Design review of a helical minibinder for a Bacillus DUF2777 family protein

The binder covers a surface made mostly of strands on the target, a DUF2777 family protein from Bacillus. One part is rich in acidic side chains, set among a proline and several hydrophobic residues. The other mixes aromatic and aliphatic side chains with histidines and other polar groups.

Target sequence: MKLQQRLEQLPNQERAFMIGSVETIHEQWVFFDEQDEPSALIDIINDSYQIKINNQWETFESFEDGMALGKQVYAVRNGDIFKIQKPLNYVYQEWLNELTDEAFSKLITLLNTLQFSLFDCIYCHNFLFYKVQTKPINGVNFIVFDNGEELCSVHHHFKRGATRSDRFEVTINNGKRHILSSL

The starting binder has 73 residues and meets this surface with two helices.

Starting sequence: GLTRAEELERLFDRIKELEEETDEAFAEFFDRALELAGEDADDLEIAWDVAAVAYRRSRRRRREAVREFRRAN

Here is the predicted structure of the unmutated complex.
Amino acid sequence: MKLQQRLEQLPNQERAFMIGSVETIHEQWVFFDEQDEPSALIDIINDSYQIKINNQWETFESFEDGMALGKQVYAVRNGDIFKIQKPLNYVYQEWLNELTDEAFSKLITLLNTLQFSLFDCIYCHNFLFYKVQTKPINGVNFIVFDNGEELCSVHHHFKRGATRSDRFEVTINNGKRHILSSL
Amino acid sequence: GLTRAEELERLFDRIKELEEETDEAFAEFFDRALELAGEDADDLEIAWDVAAVAYRRSRRRRREAVREFRRAN
């Protein structure tokens, strides 16, 4: 199952969207998130985002030269409020995509129980991403999440030879560990 | 002084620099965790705390840089 379809089948994930304002600075559109951190709008915008117009969220599919395009065309103004699904790091997306449906569901459910969201990833070392042509391999992937209060790390021990196995060790920054294995 | 666009570019560069510092800290923790191979839980907790402190410091500095930019712009 593709990641977007998997995401639609999950419970609502905390922190899945960024809400912020846009403005043009020297011919570049800039998005300022809820912490006023800037992003180039072109780097974060996707094919389904929302703009608050007349106190209602309106959906758009693309953005070109200050114009939001969808079922209607809207000329974006400085100060307009955007709602954009938080972009996921490409290496992290590839890590998620390589998991089986069962491993994905169980891992995200465990993370949600620990108050972390699929969208909380801040670091991903995906060992499988760099292995293009290998005979059976074993390795460890390493992923870090920040929910705004706590950090956790995930050590993903994998086998991809004659048998497939996945084992996840989740460590919260208070030292407690949770193990999810044989997936 | 600097134009708003130049200050924004400096802020982007600073944010990228801080992200690289945290990535290095997490990579060091990952290497240490592999060496411990799931043993010595106290040592693993100490190594994790070191990486977490580095990340939190970087996050604080990032917020400070953003506030300085917004104050001037």
């Amino acid at each position: 199952m593709k990641l977007q379809q998997r995401l639609e089948q999950l419970p609502n994930q905390e922190r899945a969207f960024m809400i912020g304002s846009v403005e043009t600075i020297h011919e570049q559109w800039v998005f300022f998130d809820e912490q006023d951190e800037p992003s180039a709008l072109i780097d974060i915008i996707n094919d389904s985002y929302q703009i608050k117009i007349n106190n209602q969220w309106e959906t758009f599919e693309s953005f070109e030269d200050g114009m939001a395009l969808g079922k209607q065309v809207y000329a974006v103004r400085n100060g307009d409020i955007f709602k954009i699904q938080k972009p996921l790091n490409y290496v992290y997306q590839e890590w998620l995509n390589e998991l089986t449906d069962e491993a994905f569901s169980k891992l995200i459910t465990l993370l949600n129980t620990l108050q972390f969201s699929l969208f909380d990833c801040i670091y991903c070392h995906n060992f499988l991403f760099y292995k293009v042509q290998t005979k059976p391999i074993n390795g460890v992937n390493f992923i870090v999440f920040d929910n705004g209060e706590e950090l956790c790390s995930v050590h993903h021990h994998f086998k991809r030879g004659a048998t497939r196995s996945d084992r996840f060790e989740v460590t919260i920054n208070n030292g407690k560990r949770h193990i999810l294995s044989s997936l | 002084g600097l134009t708003r666009a130049e200050e924004l570019e400096r802020l982007f560069d600073r944010i990228k620099e801080l992200e690289e510092e945290t990535d290095e800290a997490f990579a060091e923790f990952f290497d240490r965790a592999l060496e411990l191979a799931g043993e010595d839980a106290d040592d693993l907790e100490i190594a994790w705390d070191v990486a977490a402190v580095a990340y939190r410091r970087s996050r604080r500095r990032r917020r400070e840089a953003v506030r300085e930019f917004r104050r001037a712009n």

All structures and outcomes described here are computed predictions, and none has been checked by experiment. Each variant is made from, and compared with, the best design so far, called the reference.

1. Trp48 to Ser replaces a side chain on the binder's second helix that lies against target Val144, Leu151, Cys152, Ser153 and Asn173. The modelled interface deteriorates. Serine only grazes target Asn173, and probably leaves bare the hydrophobic patch that the broad indole ring covers.

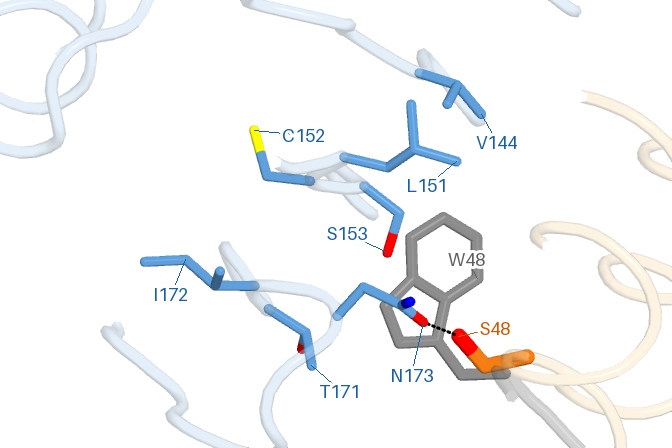
Trp48 to Ser near target Val144, Leu151, Ser153 and Asn173, with the old side chain gray, the new one orange and target residues blue. The close-ups each come from a single predicted structure, whose polar contacts are dashed; a bond that most other predictions lack is treated as absent in the text.

2. Arg4 to Ala alters the start of the first helix, where arginine forms a salt bridge with target Glu23 and rests on Ile25. The result is a large deterioration. The binder can no longer be placed reliably, so its new contacts are unknown, but the charge pair may help to locate this end.

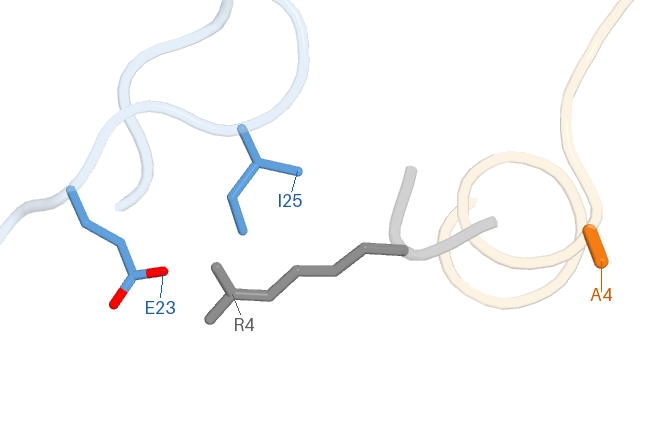
Arg4 to Ala beside target Glu23 and Ile25, with the variant laid onto the reference pose.

3. Asp23 to Leu changes a first-helix residue that touches target Tyr123. The predicted interface worsens. Leucine meets the same ring and finds no new partner, so the swap may give up a well-solvated charge for little extra burial.

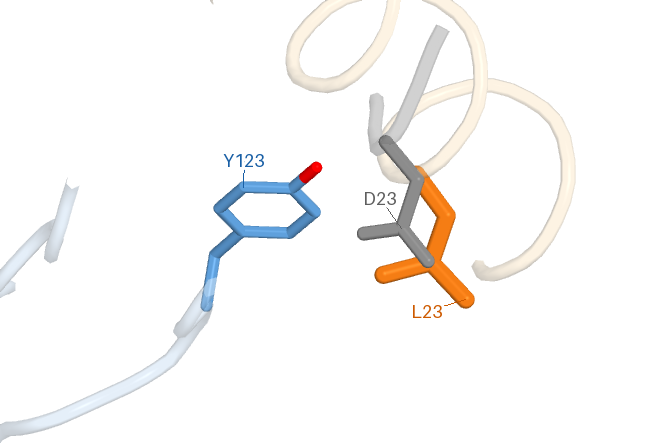
Asp23 to Leu beside target Tyr123.

4. Phe29 to Tyr adds a hydroxyl to a first-helix ring lying against target Phe142 and His155. The modelled interface improves, and this variant becomes the reference. Tyrosine keeps both contacts and adds a hydrogen bond to His155, the likely source of the gain. Elsewhere, binder Arg59 moves its salt bridge from target Asp146 to Glu37.

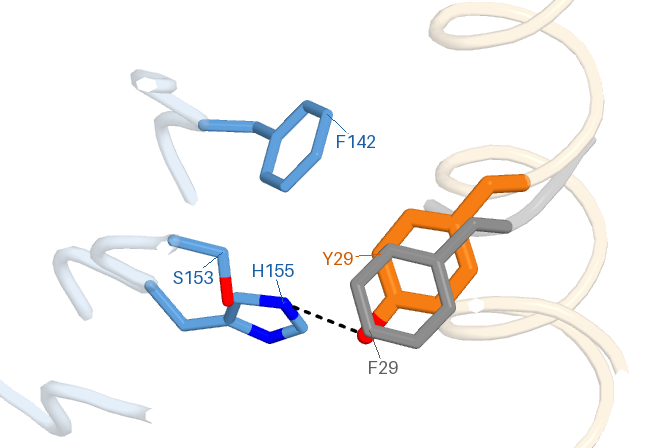
Phe29 to Tyr with target Phe142, Ser153 and His155.

5. Ala52 to Tyr and Val66 to Ile come together on the second helix, where alanine just reaches target Leu151 and valine contacts target Asp36 and Pro38. The interface is essentially unchanged in quality, and neither swap is kept. Tyr52 lies against target Leu151 and Asn173, and Ile66 against Asp36 and Glu37. The added bulk may be merely tolerated, or the two effects may cancel.

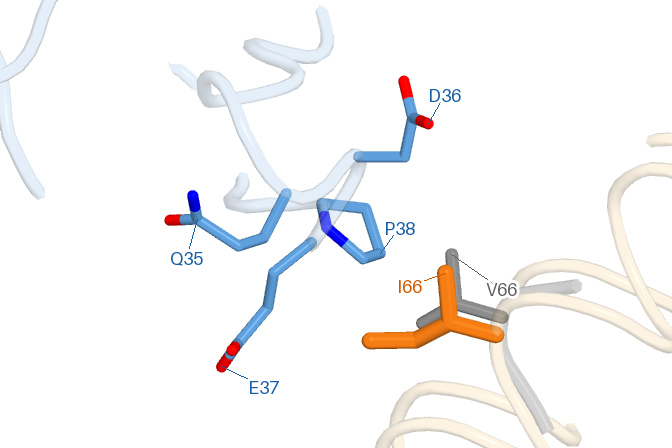
Val66 to Ile with target Gln35, Asp36, Glu37 and Pro38.

6. Val66 to Thr puts a polar group into the side chain next to target Asp36 and Pro38. The modelled interface holds level, so valine stays. Threonine retains those neighbours and adds target Phe32, while binder Arg67 pairs with target Asp36. Its valine-like branching probably lets it fit this partly polar site.

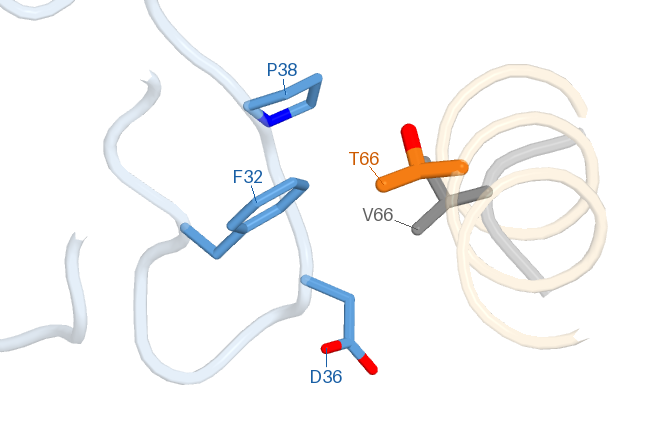
Val66 to Thr with target Phe32, Asp36 and Pro38.

7. Ala27 to Val accompanies Arg70 to His; the first-helix alanine skims target Tyr123, and the second-helix arginine leans on target Phe32. The interface deteriorates sharply in the model. Val27 now presses on target Tyr123 and His70 on Asp36, while binder Arg4, Tyr29 and Leu34 lose packing with target Ile25, His155 and Val140, respectively. Valine may nudge the first helix out of place, but the effects of the swaps cannot be separated.

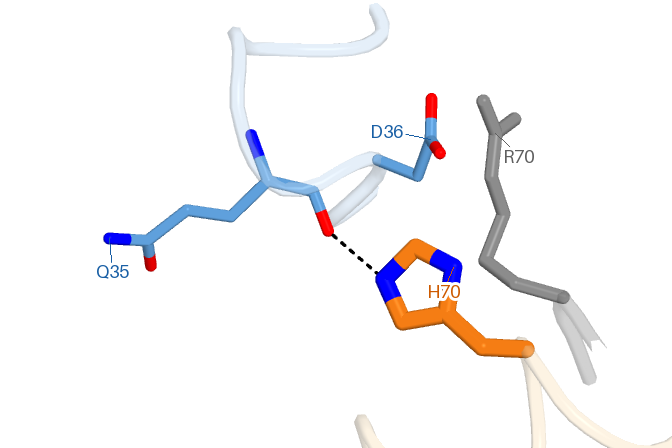
Arg70 to His near target Gln35 and Asp36, with the old binder laid onto the new pose.

8. Phe30 to Ala is paired with Arg71 to Glu. The first-helix phenylalanine contacts target His125, Val140 and Phe142, whereas the second-helix arginine has no lasting partner on the target. The modelled interface improves, and both swaps enter the reference. Ala30 touches target Phe142, as binder Ala33 now does, and Glu71 stays without a steady contact. A smaller side chain may let the helix settle closer, though the charge reversal could also contribute, and neither is tested alone.

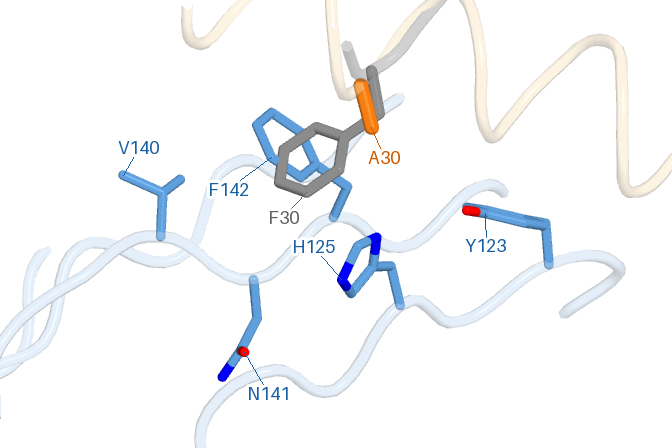
Phe30 to Ala near target His125, Val140 and Phe142.

9. Ile15 to Val shortens a first-helix side chain that rests on target Glu37. This makes the predicted interface worse. Valine contacts target Pro38 instead, while binder Leu8 loses that proline and binder Val66 loses target Glu37. Isoleucine's extra carbon may support the packing around this stretch of strand.

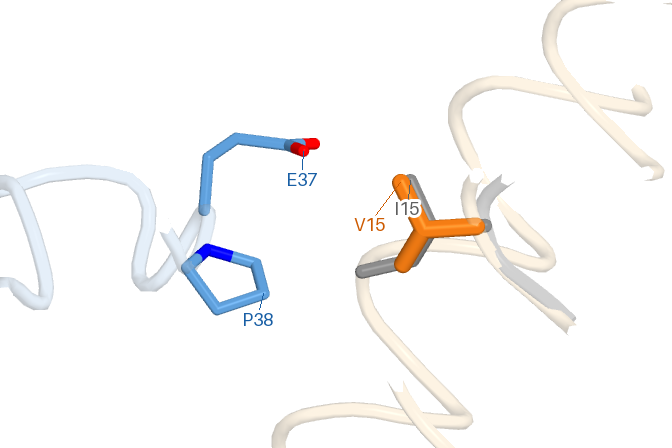
Ile15 to Val beside target Glu37 and Pro38.

10. Tyr29 to His exchanges the ring that hydrogen-bonds to target His155. The modelled interface deteriorates. Histidine keeps a bond to His155 and touches target Phe142, but binder Ala33 and Leu34 both lose Phe142, and Leu34 also leaves target Val140. The hydrogen bond alone seems insufficient; tyrosine's longer reach may allow it without disturbing nearby packing.

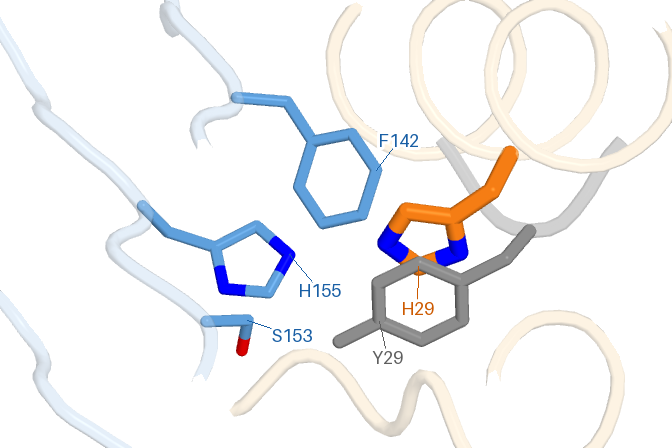
Tyr29 to His with target Phe142, Ser153 and His155.

11. Trp48 to Asn and Arg59 to Asn both affect the second helix, where tryptophan covers target Val144, Leu151 and Ser153 and arginine, in the current reference, forms a salt bridge with target Asp146. A large deterioration follows. Asn48 scarcely reaches target Ser153 and Asn173, and Asn59 only brushes Asp146. Lost hydrophobic cover fits the earlier serine result, although the missing charge pair may share the blame.

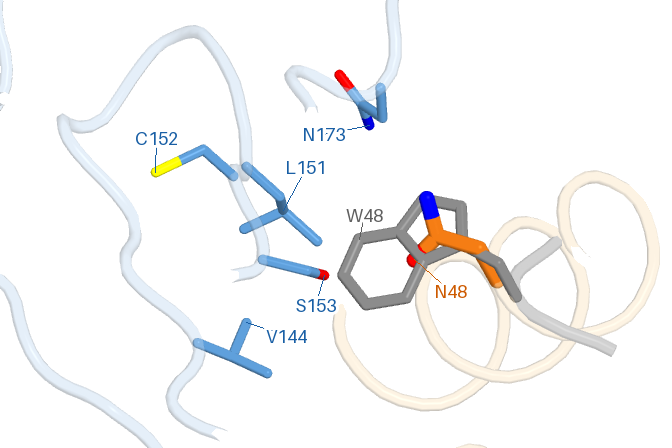
Trp48 to Asn near target Val144, Leu151, Ser153 and Asn173.

12. Leu8 to Phe is combined with Arg70 to Lys. The first-helix leucine sits among target Ile25, Val30 and Pro38, and the arginine now lies against target Asp36. Together they worsen the modelled interface. Phe8 keeps the same neighbours, and Lys70 adds contact with target Phe32 and a salt bridge to Asp36, but binder Phe12 loses target Pro38 and Ser39. The new ring may crowd Phe12, though either swap could be responsible.

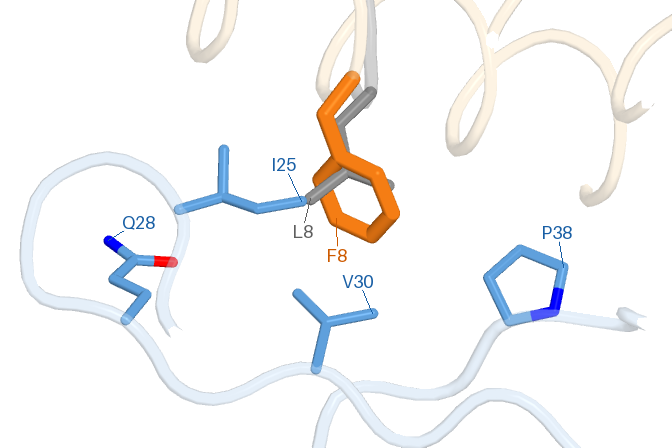
Leu8 to Phe among target Ile25, Gln28, Val30 and Pro38.

13. Phe26 to Leu comes with Leu44 to Tyr. On the first helix, phenylalanine spans target Ile122, Tyr123 and Val144; on the second, leucine lightly meets target His155. The predicted interface deteriorates greatly. Leu26 retains only target Tyr123, Tyr44 lies against His155, and binder Leu34 loses target Val140. Leucine probably underfills the space the ring occupied, but the added bulk at position 44 may also matter.

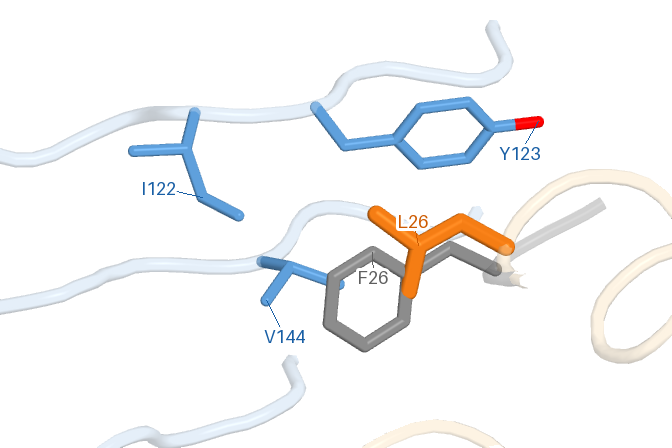
Phe26 to Leu with target Ile122, Tyr123 and Val144.

14. Ala52 to Asn enlarges the second-helix residue at the edge of target Leu151. The interface comes out worse in the model. Asparagine makes fuller contact with that leucine but gains no hydrogen bond. An unpaired amide against a hydrophobic side chain may cost more than the ring tolerated in variant 5.

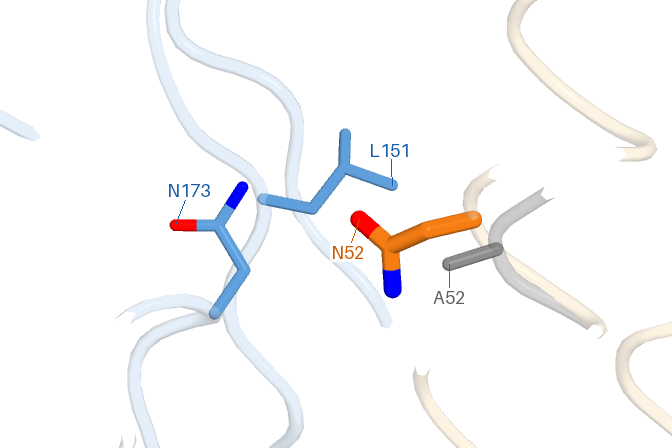
Ala52 to Asn beside target Leu151 and Asn173.

15. Ala33 to Gly removes a first-helix methyl group that touches target Phe142. The modelled interface deteriorates severely. The binder shifts, and the Gly33 backbone hydrogen-bonds to target His155. At the far end of the helix, binder Arg4, Ala5 and Leu8 part from target Glu23, His26 and Ile25, respectively. Lost packing and glycine's weak preference for helices could both help to unseat it.

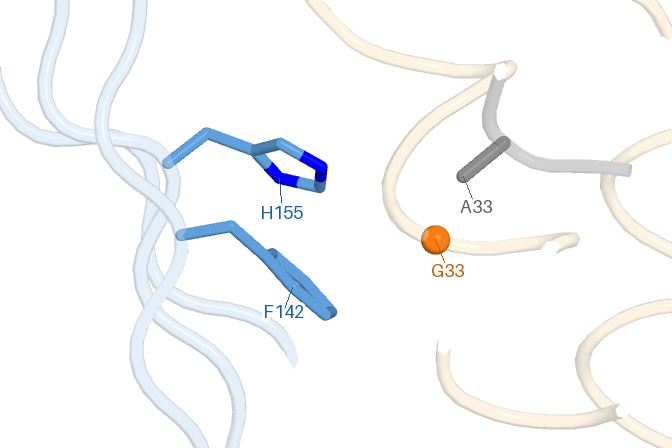
Ala33 to Gly near target Phe142 and His155, with the old binder laid onto the new pose.

16. Arg62 to Ile replaces a second-helix residue that forms a salt bridge with target Glu37. There is no appreciable change overall, and the reference stands. Isoleucine packs against the glutamate instead, and binder Arg59 loses its bridge to target Asp146. Nonpolar contact, including a new one between binder Trp48 and target Cys152, may offset the lost charge pairs.

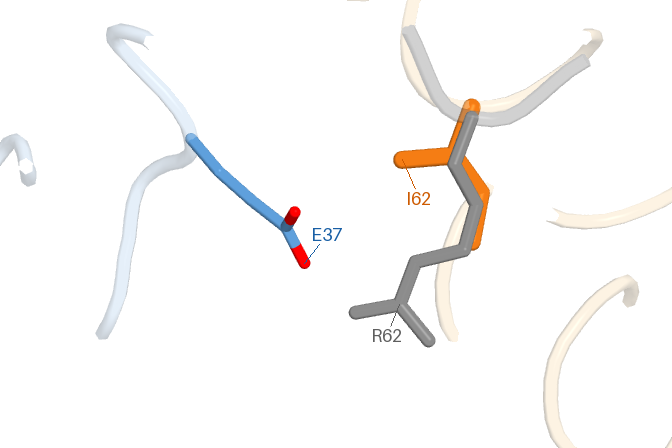
Arg62 to Ile beside target Glu37.

The best design is variant 8, which carries Phe29 to Tyr, Phe30 to Ala and Arg71 to Glu. Its modelled interface is a large improvement on the start and is predicted with confidence.

Final sequence: GLTRAEELERLFDRIKELEEETDEAFAEYADRALELAGEDADDLEIAWDVAAVAYRRSRRRRREAVREFREAN

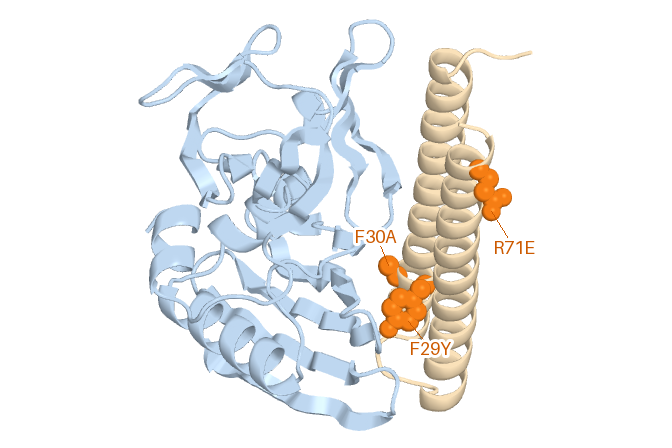
The final complex, with the target pale blue, the binder pale orange and the changed side chains Tyr29, Ala30 and Glu71 as orange spheres.

The predictions favor large aromatic side chains over the target's hydrophobic strands: binder Trp48 on target Val144 and Leu151 and, on the evidence of a paired swap, binder Phe26 on target Ile122, Tyr123 and Val144. Binder Tyr55 also packs here and hydrogen-bonds to target Asp146, but is never varied. Near target Phe142 and His155, they favor a hydrogen-bonding tyrosine at binder position 29 and alanines at 30 and 33, with Ala30 supported only alongside Glu71.

On the acidic side, the predictions favor binder Arg4 opposite target Glu23, and Ile15 and probably Leu8 around target Glu37 and Pro38. Binder positions 62 and 66 are more permissive, accepting isoleucine and threonine, respectively. The choices they disfavor in the binder are alanine at 4, valine at 15, leucine at 23, histidine at 29, glycine at 33, a small polar residue at 48 and asparagine at 52. An added local contact is not expected to be enough when packing is lost elsewhere along the first helix.